Redesigning an antibody against the Salmonella chaperone SigE

The target is the chaperone protein SigE from Salmonella typhimurium: MESLLNRLYDALGLDAPEDEPLLIIDDGIQVYFNESDHTLEMCCPFMPLPDDILTLQHFLRLNYTSAVTIGADADNTALVALYRLPQTSTEEEALTGFELFISNVKQLKEHYA

The starting antibody Fv, numbered sequentially along its heavy (H:) and light (L:) chains, is: VH: QVQLVQSGAEVKKPGSSVKVSCKASGGTSTLYADNWVRQAPGQGLEWMGGILPILGIKNYAQKFQGRVTITADKSTSTAYMELSSLRSEDTAVYYCARIDFGGSRSYNFMDVWGQGTTVTVSS VL: QSVLTQPPSASGTPGQRVTISCSGSSSNIRSLYMNWYQQLPGTAPKLLIYDNDERPSGVPDRFSGSKSGTSASLAISGLQSEDEADYYCAARLRGKSVIVFGGGIKLTVL

Predicted complex (target, then binder):
């Protein structure tokens, strides 16, 4: 059975994903994909990592209501948006998740970046 | 409910180009593909190509590769199809049609069609 | 190249059941979803059946679709004079954004 990422790409009419899958969409939004045995992860850096604790606390609290997870990248250079789906998800769920992810990232960039 | 409205009929000479527009209104989806399908008089439907604007991805039928250019302008919600080096056999009705990938919907079919644009190529 | 083949015409009488066929020329068609479009004279095509057997809102339940292997069928029960139209099968090819149409079948209601 093909991975969920391959099925998402097929549904979008794209050639098979490359080794480090990346889709570039409008407004400079870059969506990175990572797969494990259990999950498909969508990741997008959307602003530089703030260095003040009050702003960081704000983003931590935003996770209570946000449809996407907000975190820092491994190098502490950016805030990233994250969305994870089980590998057992349907193609419809992957398409819905991808559209939801893009919509939320656009809102984050518009409001904070 | 999205609606697709196309530009008006055109009469062209052989060797020229035509650019047909397809303006979308009433839709809110961001994940969709706009496709172009033509139909010569008395003939069947023939897919020409399509565009997925959010990703900037374009695909063309092999028959039209090199002669067709499909573009989209998201600021005006308008897709365009330009066919160059026109021949009399390019006389047809040209339709735009949309596949909407958003939500829980199936993504294999064109559920919204424009009214069609008649292009006549004659000397 | 994958090709969808339809007979050029079919006919039926009012009240009867008619079946319109669509045959795929390669094994790749076996795994695809087949869609059906109705085209009344002088109008744009209209979606009639999607994903082999699903009916959009507003399409009467006397229209039904099925698919087995590389062959698909559109059945019209209780045939009416307004069903006289051209019918196209179509599929979106896997791993590409390419859409293929059958040649179309003219249905005449006698």
């Amino acid at each position: 059975m093909e991975s969920l990422l391959n099925r998402l790409y097929d549904a979008l009419g794209l050639d098979a994903p490359e080794d480090e899958p990346l889709l570039i969409i409008d407004d400079g939004i870059q969506v990175y994909f990572n797969e494990s045995d259990h999950t498909l992860e969508m990741c997008c850096p959307f602003m530089p990592l703030p260095d003040d604790i009050l702003t960081l606390q704000h983003f931590l609290r935003l996770n209570y209501t946000s449809a996407v997870t907000i975190g820092a990248d491994a190098d502490n250079t950016a805030l990233v948006a994250l969305y994870r789906l089980p590998q057992t998800s349907t193609e419809e769920e992957a398409l819905t998740g991808f559209e939801l992810f893009i919509s939320n990232v656009k809102q984050l960039k518009e409001h904070y970046a | 409910q999205v609606q697709l409205v196309q530009s008006g009929a055109e009469v062209k000479k052989p060797g020229s180009s035509v650019k047909v527009s397809c303006k979308a209104s009433g839709g809110t989806s961001t994940l969709y593909a706009d496709n172009w399908v033509r139909q010569a008089p008395g003939q069947g439907l023939e897919w020409m190509g399509g565009i997925l604007p959010i990703l900037g991805i374009k695909n063309y039928a092999q028959k039209f590769q090199g002669r067709v250019t499909i573009t989209a302008d998201k600021s005006t919600s308008t897709a365009y199809m330009e066919l160059s080096s026109l021949r009399s056999e390019d006389t047809a009705v040209y339709y735009c049609a949309r596949i909407d990938f958003g939500g829980s919907r199936s993504y294999n079919f064109m559920d919204v069609w424009g009214q069609g644009t008649t292009v006549t190529v004659s000397s | 190249q994958s090709v969808l083949t339809q007979p050029p015409s079919a006919s039926g009488t009012p009240g009867q059941r008619v079946t319109i066929s669509c045959s795929g020329s390669s094994s790749n068609i076996r795994s695809l979803y087949m869609n059906w479009y109705q085209q009344l004279p002088g109008t744009a095509p209209k979606l009639l059946i999607y994903d082999n057997d699903e009916r959009p809102s507003g399409v009467p339940d006397r229209f039904s679709g099925s698919k087995s292997g590389t062959s698909a069928s559109l059945a019209i029960s209780g045939l009416q004079s307004e069903d006289e139209a051209d019918y196209y099968c179509a599929a979106r090819l896997r791993g590409k954004s390419v859409i293929v149409f059958g040649g179309g079948i003219k249905l005449t209601v006698l």

Every structure and binding outcome here comes from prediction, not measurement.

Does H:G102K+H:S104N+L:G95Y+L:K96Y leave binding unchanged? No, predicted binding falls sharply, and the starting design remains the current lead. The backbone of L:Gly95 originally hydrogen-bonds to SigE's Asp10, while the other positions only graze the target. The candidate has no reliable pose. Large side chains may crowd loops that depend on glycine's flexibility.

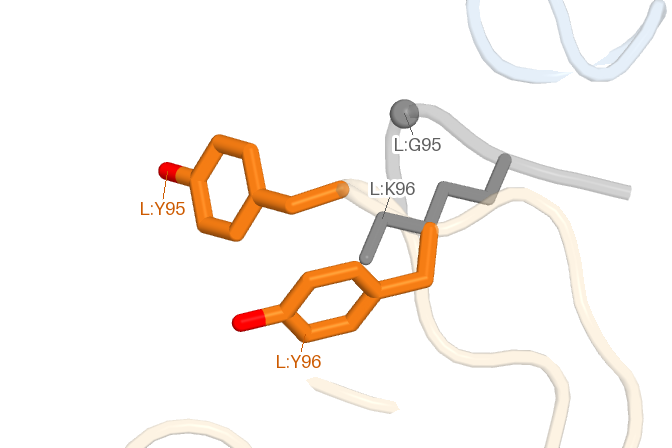
L:G95Y+L:K96Y, with the old binder overlaid on the new pose, old side chains in gray and new ones in orange; target residues, blue elsewhere, are too distant to draw. Throughout, dashed lines are the polar contacts of just the one model drawn; the text goes by what most predictions agree on, which may be fewer bonds.

How does H:T30K+L:R92M+L:R94K alter the interaction? The predicted interaction is greatly diminished. In the current lead, H:Thr30 hydrogen-bonds to SigE's Glu99, L:Arg92 to its Ala11 backbone, and L:Arg94 forms a salt bridge with its Asp10. The candidate cannot be placed with confidence, perhaps partly because methionine cannot replace arginine as a hydrogen-bond donor.

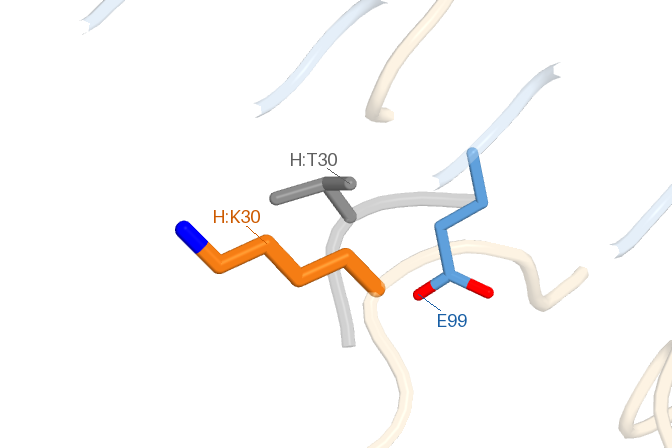
H:T30K beside SigE's Glu99.

Does H:I54K+H:L55D+H:F101L+H:G103L leave the target more firmly bound? No, it is predicted to be held far less firmly. H:Ile54 and H:Leu55, in CDR-H2, normally cover SigE's Leu14, Leu23, Ile25 and Ile102. In CDR-H3, H:Phe101 rests on the target's Leu95 and the H:Gly103 backbone bonds to its Thr96. No dependable pose remains, and putting charges on a hydrophobic patch is a plausible cause.

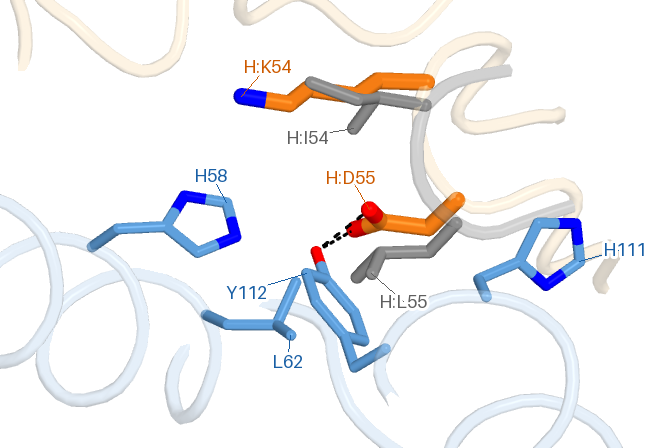
H:I54K+H:L55D, with the old binder overlaid on the new pose and SigE's His58, Leu62, His111 and Tyr112 drawn.

Does the H:I57K+H:I99P+H:G102L+L:E54K candidate lose affinity? Yes, much of the predicted affinity is lost. Beforehand, H:Ile57 lies against SigE's Leu14, H:Gly102 brushes its Glu99, and the others make no lasting contact. The new arrangement is uncertain, but lysine is a poor partner for leucine, and the changes in CDR-H3 could distort that loop.

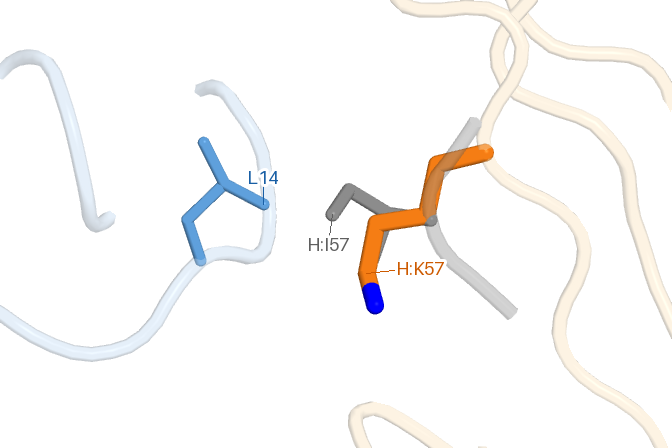
H:I57K beside SigE's Leu14.

Will H:L52Y let the binder engage SigE more strongly? No, it is predicted to engage far less strongly. H:Leu52 in CDR-H2 sits against the target's Leu12, and this substitution alone leaves no convincing pose. The site probably lacks room for tyrosine's ring and hydroxyl.

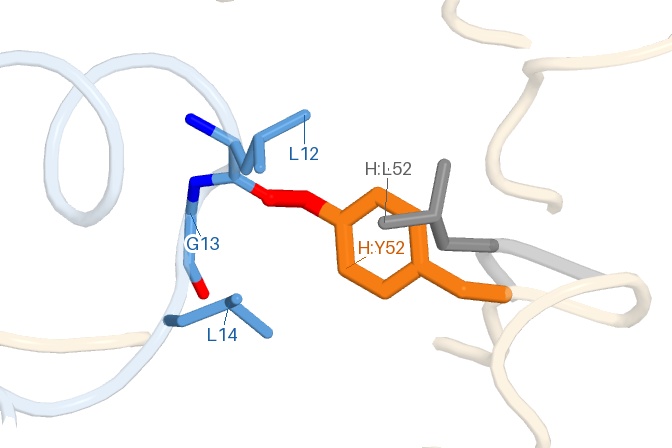
H:L52Y with SigE's Leu12, Gly13 and Leu14.

In the model, does H:S104G+H:R105G+H:F109Y+L:R30G tighten or loosen the complex? It probably loosens it, so the current lead stays. These positions at most skim the target, before or after. Elsewhere, H:Ser106 and H:Tyr107 gain contacts with SigE's Glu92, but H:Thr30 loses a hydrogen bond to its Glu99 and H:Leu55 slips off its Ile25. The added glycines may make CDR-H3 too mobile.

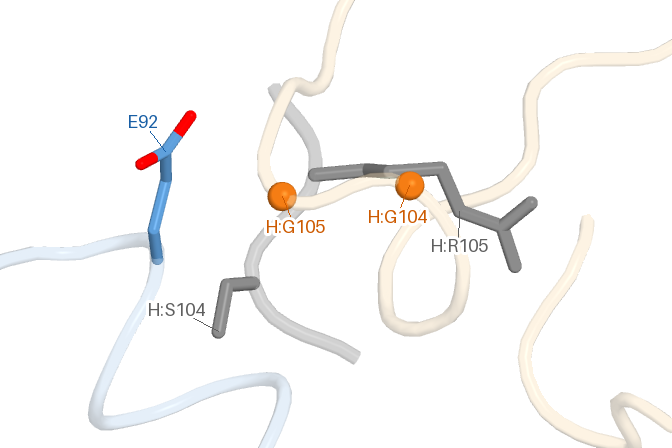
H:S104G+H:R105G near SigE's Glu92, with the old binder overlaid on the new pose.

Does H:R105G+H:N108S+L:E54K+L:L93E leave binding unchanged? Yes, predicted binding is about the same, and the substitutions are not kept. Of these positions only H:105 reaches SigE, lightly in both versions. L:Arg92 trades its hydrogen bond to the target's Ala11 for a salt bridge with Asp10, H:Tyr107 gains a backbone bond to that alanine, and H:Thr30 loses a bond to the target's Glu99. Gains and losses may cancel.

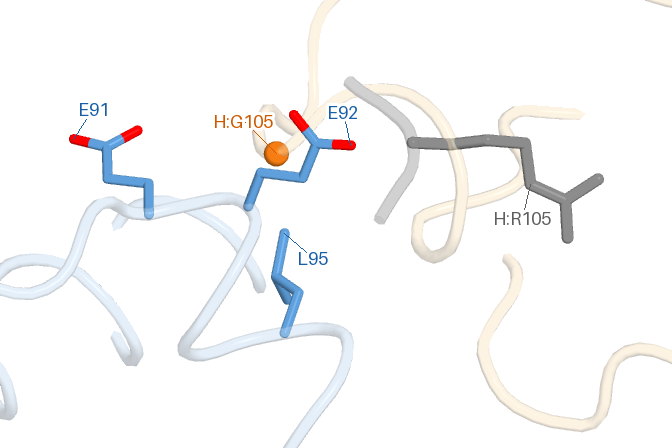
H:R105G near SigE's Glu91, Glu92 and Leu95, with the old binder overlaid on the new pose.

What does H:T30R+H:I54L+H:R105F do to the interaction? The predicted interaction is enhanced, and this candidate becomes the current lead. Where H:Arg105 only grazed SigE's Glu92, phenylalanine lies against its Leu95. H:Leu54 keeps the contact with the target's Ile102, gives up Ile25 and adds a backbone hydrogen bond to Lys106. Neighboring H:Leu55 gains SigE's Phe98 and Ile102, plus a backbone bond with Asp26. Better hydrophobic contact may outweigh the loss of H:Thr30's bonds to the target's Glu99, though no single substitution can be credited.

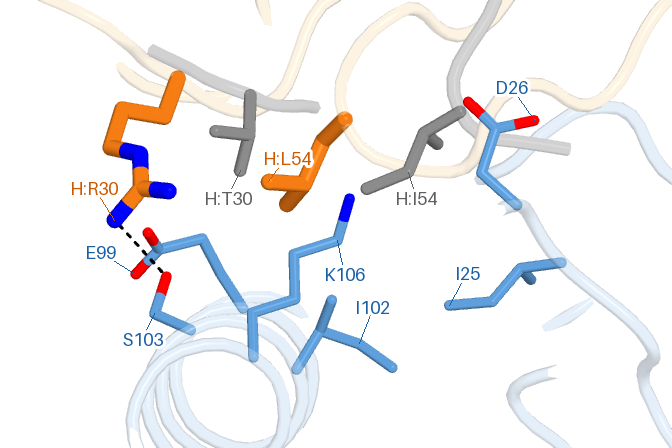
H:T30R+H:I54L with SigE's Ile25, Asp26, Glu99, Ile102, Ser103 and Lys106.

Does H:P53Y+H:I57Y+H:Y107S+L:K96D hold SigE more firmly than the current lead does? No, far less firmly in the prediction. In the current lead, H:Ile57 nestles among the target's Leu14, Leu23 and Ile25, and H:Tyr107 leans on its Glu91. The candidate finds no trustworthy pose. The tyrosines may overfill CDR-H2, while L:Asp96 could be repelled by SigE's nearby Asp15.

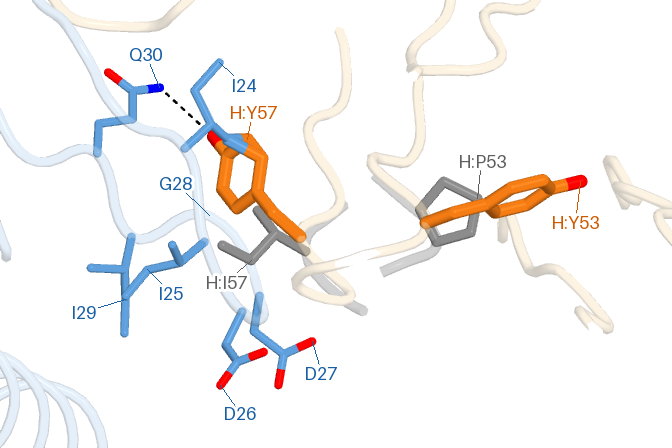
H:P53Y+H:I57Y with SigE's Ile24 through Gln30, the old binder overlaid on the new pose.

Does H:L55V+H:F101L+H:Y107H+L:L32S cost affinity? No, the candidate gains predicted affinity and takes over as the current lead. H:His107 hydrogen-bonds to SigE's Glu91, where tyrosine only rested against it. The smaller H:Val55 preserves leucine's contacts, H:Leu101 keeps the target's Leu12 but releases Ala11 and Leu95, and L:Ser32 stays off the interface. Meanwhile, H:Leu31 picks up SigE's Leu95 and H:Arg30 forms a salt bridge with its Glu99. Better pairing with these glutamates may contribute.

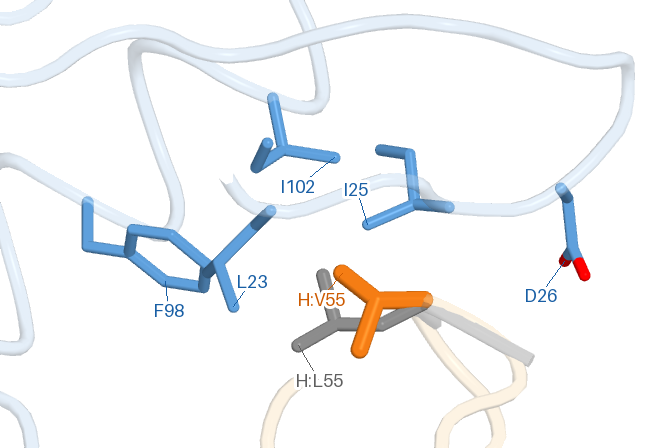
H:L55V with SigE's Leu23, Ile25, Asp26, Phe98 and Ile102.

Will L:I29L make the binder engage more strongly? No, it is expected to engage about as strongly, and it is not carried forward. Neither side chain at this CDR-L1 position makes lasting contact with SigE. Elsewhere, H:Phe105 gains contact with the target's Glu91 while H:Arg30 loses its salt bridge.

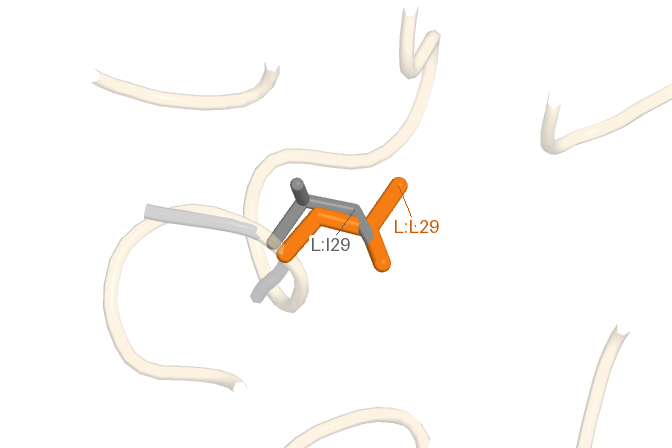
L:I29L, with no target residue near enough to draw.

Does H:R30Q+H:G56Y+L:R92Y+L:K96F tighten or loosen the modelled complex? It loosens it greatly. In the current lead, H:Arg30 pairs with SigE's Glu99 and hydrogen-bonds to its Ser103, while L:Arg92 pairs with its Asp10. The other positions touch only lightly. The candidate's pose is unresolved, plausibly because it removes positive charges that face an acidic surface.

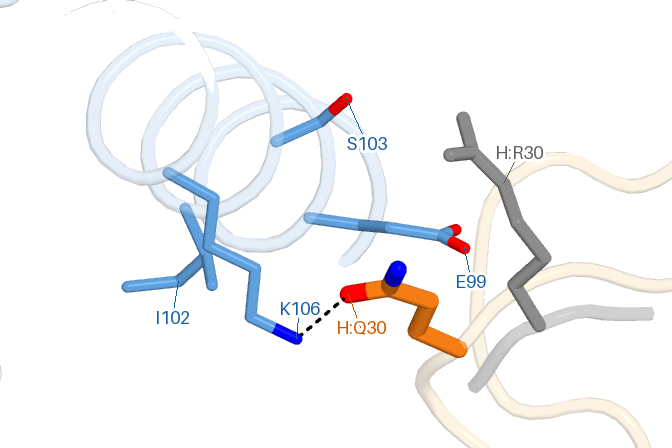
H:R30Q with SigE's Glu99, Ile102, Ser103 and Lys106.

Is binding unchanged by H:P53S? No, predicted binding goes up, making this the current lead. The proline only brushes SigE's Asp26 and the serine has no stable contact, so direct interactions do not explain the gain. Next door, H:Leu52 settles onto the target's Leu12, although H:Leu31 leaves its Leu95. Removing proline's backbone constraint may let CDR-H2 sit better.

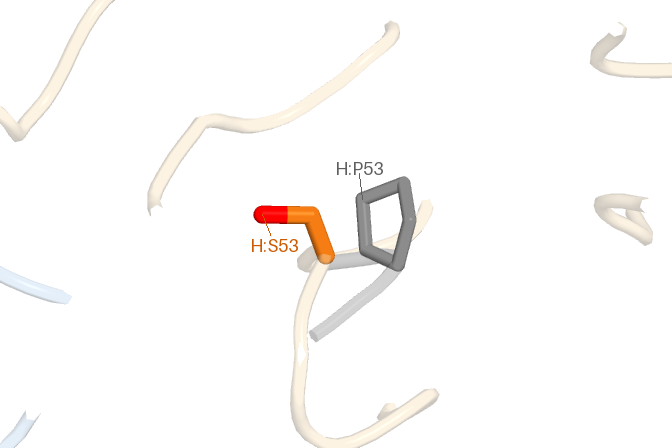
H:P53S, with no target residue within drawing range.

How does H:L54I+H:V55L+H:H107Y affect the interaction? The computed interaction is severely diminished. H:Leu54 and H:Val55 together cover SigE's Ile25, Phe98, Glu99 and Ile102, and H:His107 bonds to its Glu91. With these replaced, no reliable pose emerges. Each substitution restores a starting residue, which suggests that the fit of even similar side chains depends on what has changed around them.

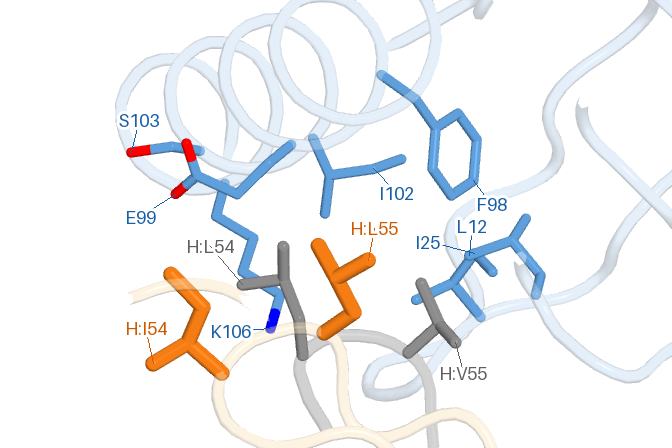
H:L54I+H:V55L with SigE residues including Ile25, Phe98, Glu99 and Ile102.

Is SigE bound more firmly with H:V55L+H:I57K+H:G103K+H:S104P? No, the prediction is for a much weaker hold. H:Val55 and H:Ile57 cover the hydrophobic patch around the target's Ile25, while H:Gly103 and H:Ser104 skim its Glu92. The new contacts cannot be trusted, but burying a lysine or constraining CDR-H3 with proline could each be costly.

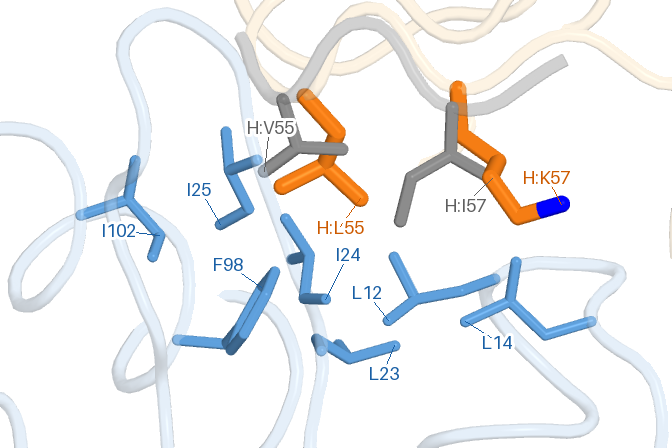
H:V55L+H:I57K with SigE residues including Leu14, Leu23, Ile25 and Phe98.

Does the H:R30T+H:V55I+L:L93E candidate lose affinity? Yes, predicted affinity drops. H:Thr30 hydrogen-bonds to SigE's Glu99, replacing arginine's bond to Ser103. H:Ile55 retains valine's packing and adds a backbone bond with the target's Asp26, and L:Glu93 stays clear of the interface. The cost may lie in CDR-H3, where H:Leu101, H:His107 and H:Asn108 lose contacts with SigE's Leu12, Glu91 and Asp10, respectively.

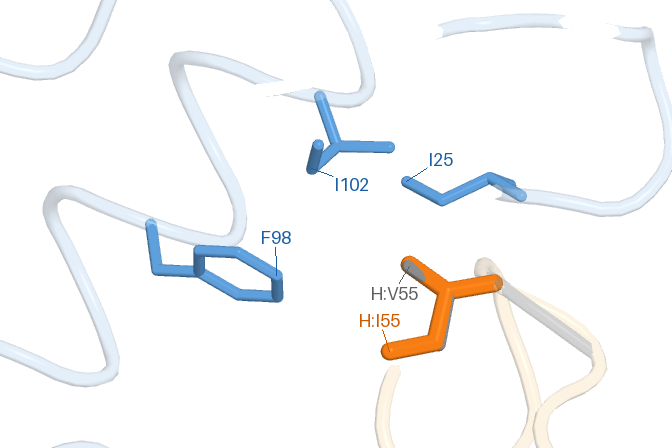
H:V55I with SigE's Ile25, Phe98 and Ile102.

Will H:R30G+H:V55L+L:G95R let the binder engage more strongly? No, modelled engagement is far weaker. L:Arg95 keeps glycine's backbone bonds and adds salt bridges with SigE's Glu2 and Asp10, and H:Leu55 retains valine's packing. However, H:Gly30 loses the bond to the target's Ser103, and H:Leu54 lifts off its Glu99 and Ile102. Losing hold of that helix may outweigh the new charge pairs, though the contacts do not fully explain so large a drop.

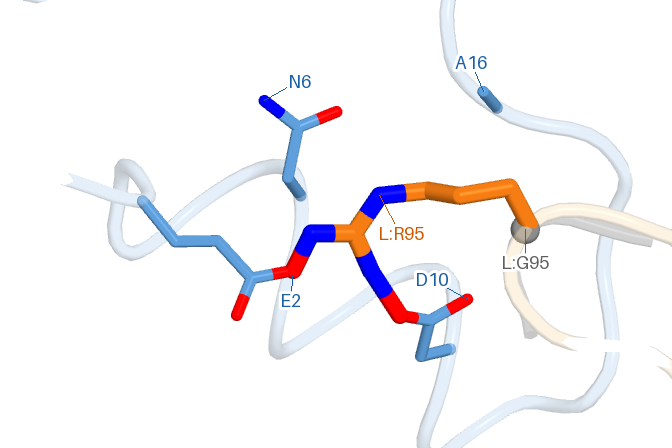
L:G95R with SigE's Glu2, Asn6, Asp10 and Ala16.

In the model, does H:R30I tighten or loosen the complex? It loosens it. Isoleucine at this CDR-H1 position rests against SigE's Glu99, but its side chain cannot reproduce arginine's hydrogen bond to Ser103. Farther away, bonds to the target's Glu91 and Asp10 give way to others at Glu92 and Gly13. As the only substitution, it suggests that a long, positive hydrogen-bond donor suits this site better than a hydrophobic group.

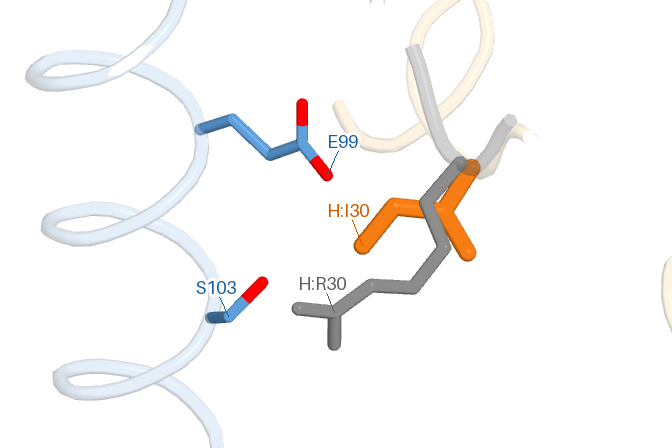
H:R30I with SigE's Glu99 and Ser103.

The best design overall is the H:P53S candidate, which carries H:T30R+H:P53S+H:I54L+H:L55V+H:F101L+H:R105F+H:Y107H+L:L32S. It is predicted to bind far better than the starting antibody, with moderate confidence in the modelled interface.

Its sequence is: VH: QVQLVQSGAEVKKPGSSVKVSCKASGGTSRLYADNWVRQAPGQGLEWMGGILSLVGIKNYAQKFQGRVTITADKSTSTAYMELSSLRSEDTAVYYCARIDLGGSFSHNFMDVWGQGTTVTVSS VL: QSVLTQPPSASGTPGQRVTISCSGSSSNIRSSYMNWYQQLPGTAPKLLIYDNDERPSGVPDRFSGSKSGTSASLAISGLQSEDEADYYCAARLRGKSVIVFGGGIKLTVL

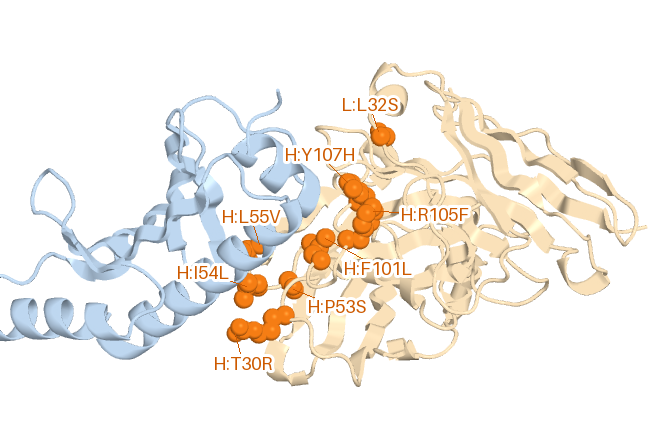
The whole final complex, with SigE in pale blue, the binder in pale orange and side chains that differ from the start as orange spheres.

Against SigE, the predictions favor a closely fitted aliphatic center. H:Leu31, H:Leu52 and H:Leu101 gather around the target's Leu12, while H:Leu54, H:Val55 and H:Ile57 cover its Leu14, Leu23, Ile25, Phe98 and Ile102. Serine is preferred to proline at H:53, apparently for its effect on the loop.

Around that center, they favor positive charges and hydrogen-bond donors. H:Arg30 reaches SigE's Ser103, H:Lys74 pairs with its Asp26, and H:Ser106 and H:His107 bond to its Glu91. H:Asn108, L:Arg92, L:Arg94 and the L:Gly95 backbone converge on the target's Asp10, with L:Ser97 bonding to its Asp15.

The clearest things to avoid, each tested alone, are tyrosine at H:52 and isoleucine at H:30. Combined substitutions also argue, less directly, against charges at H:54, H:55 or H:57, large replacements for H:Gly102, H:Gly103 or L:Gly95, and removing L:Arg92. The predictions favor keeping the hydrophobic fit and its polar rim intact together over simply adding salt bridges.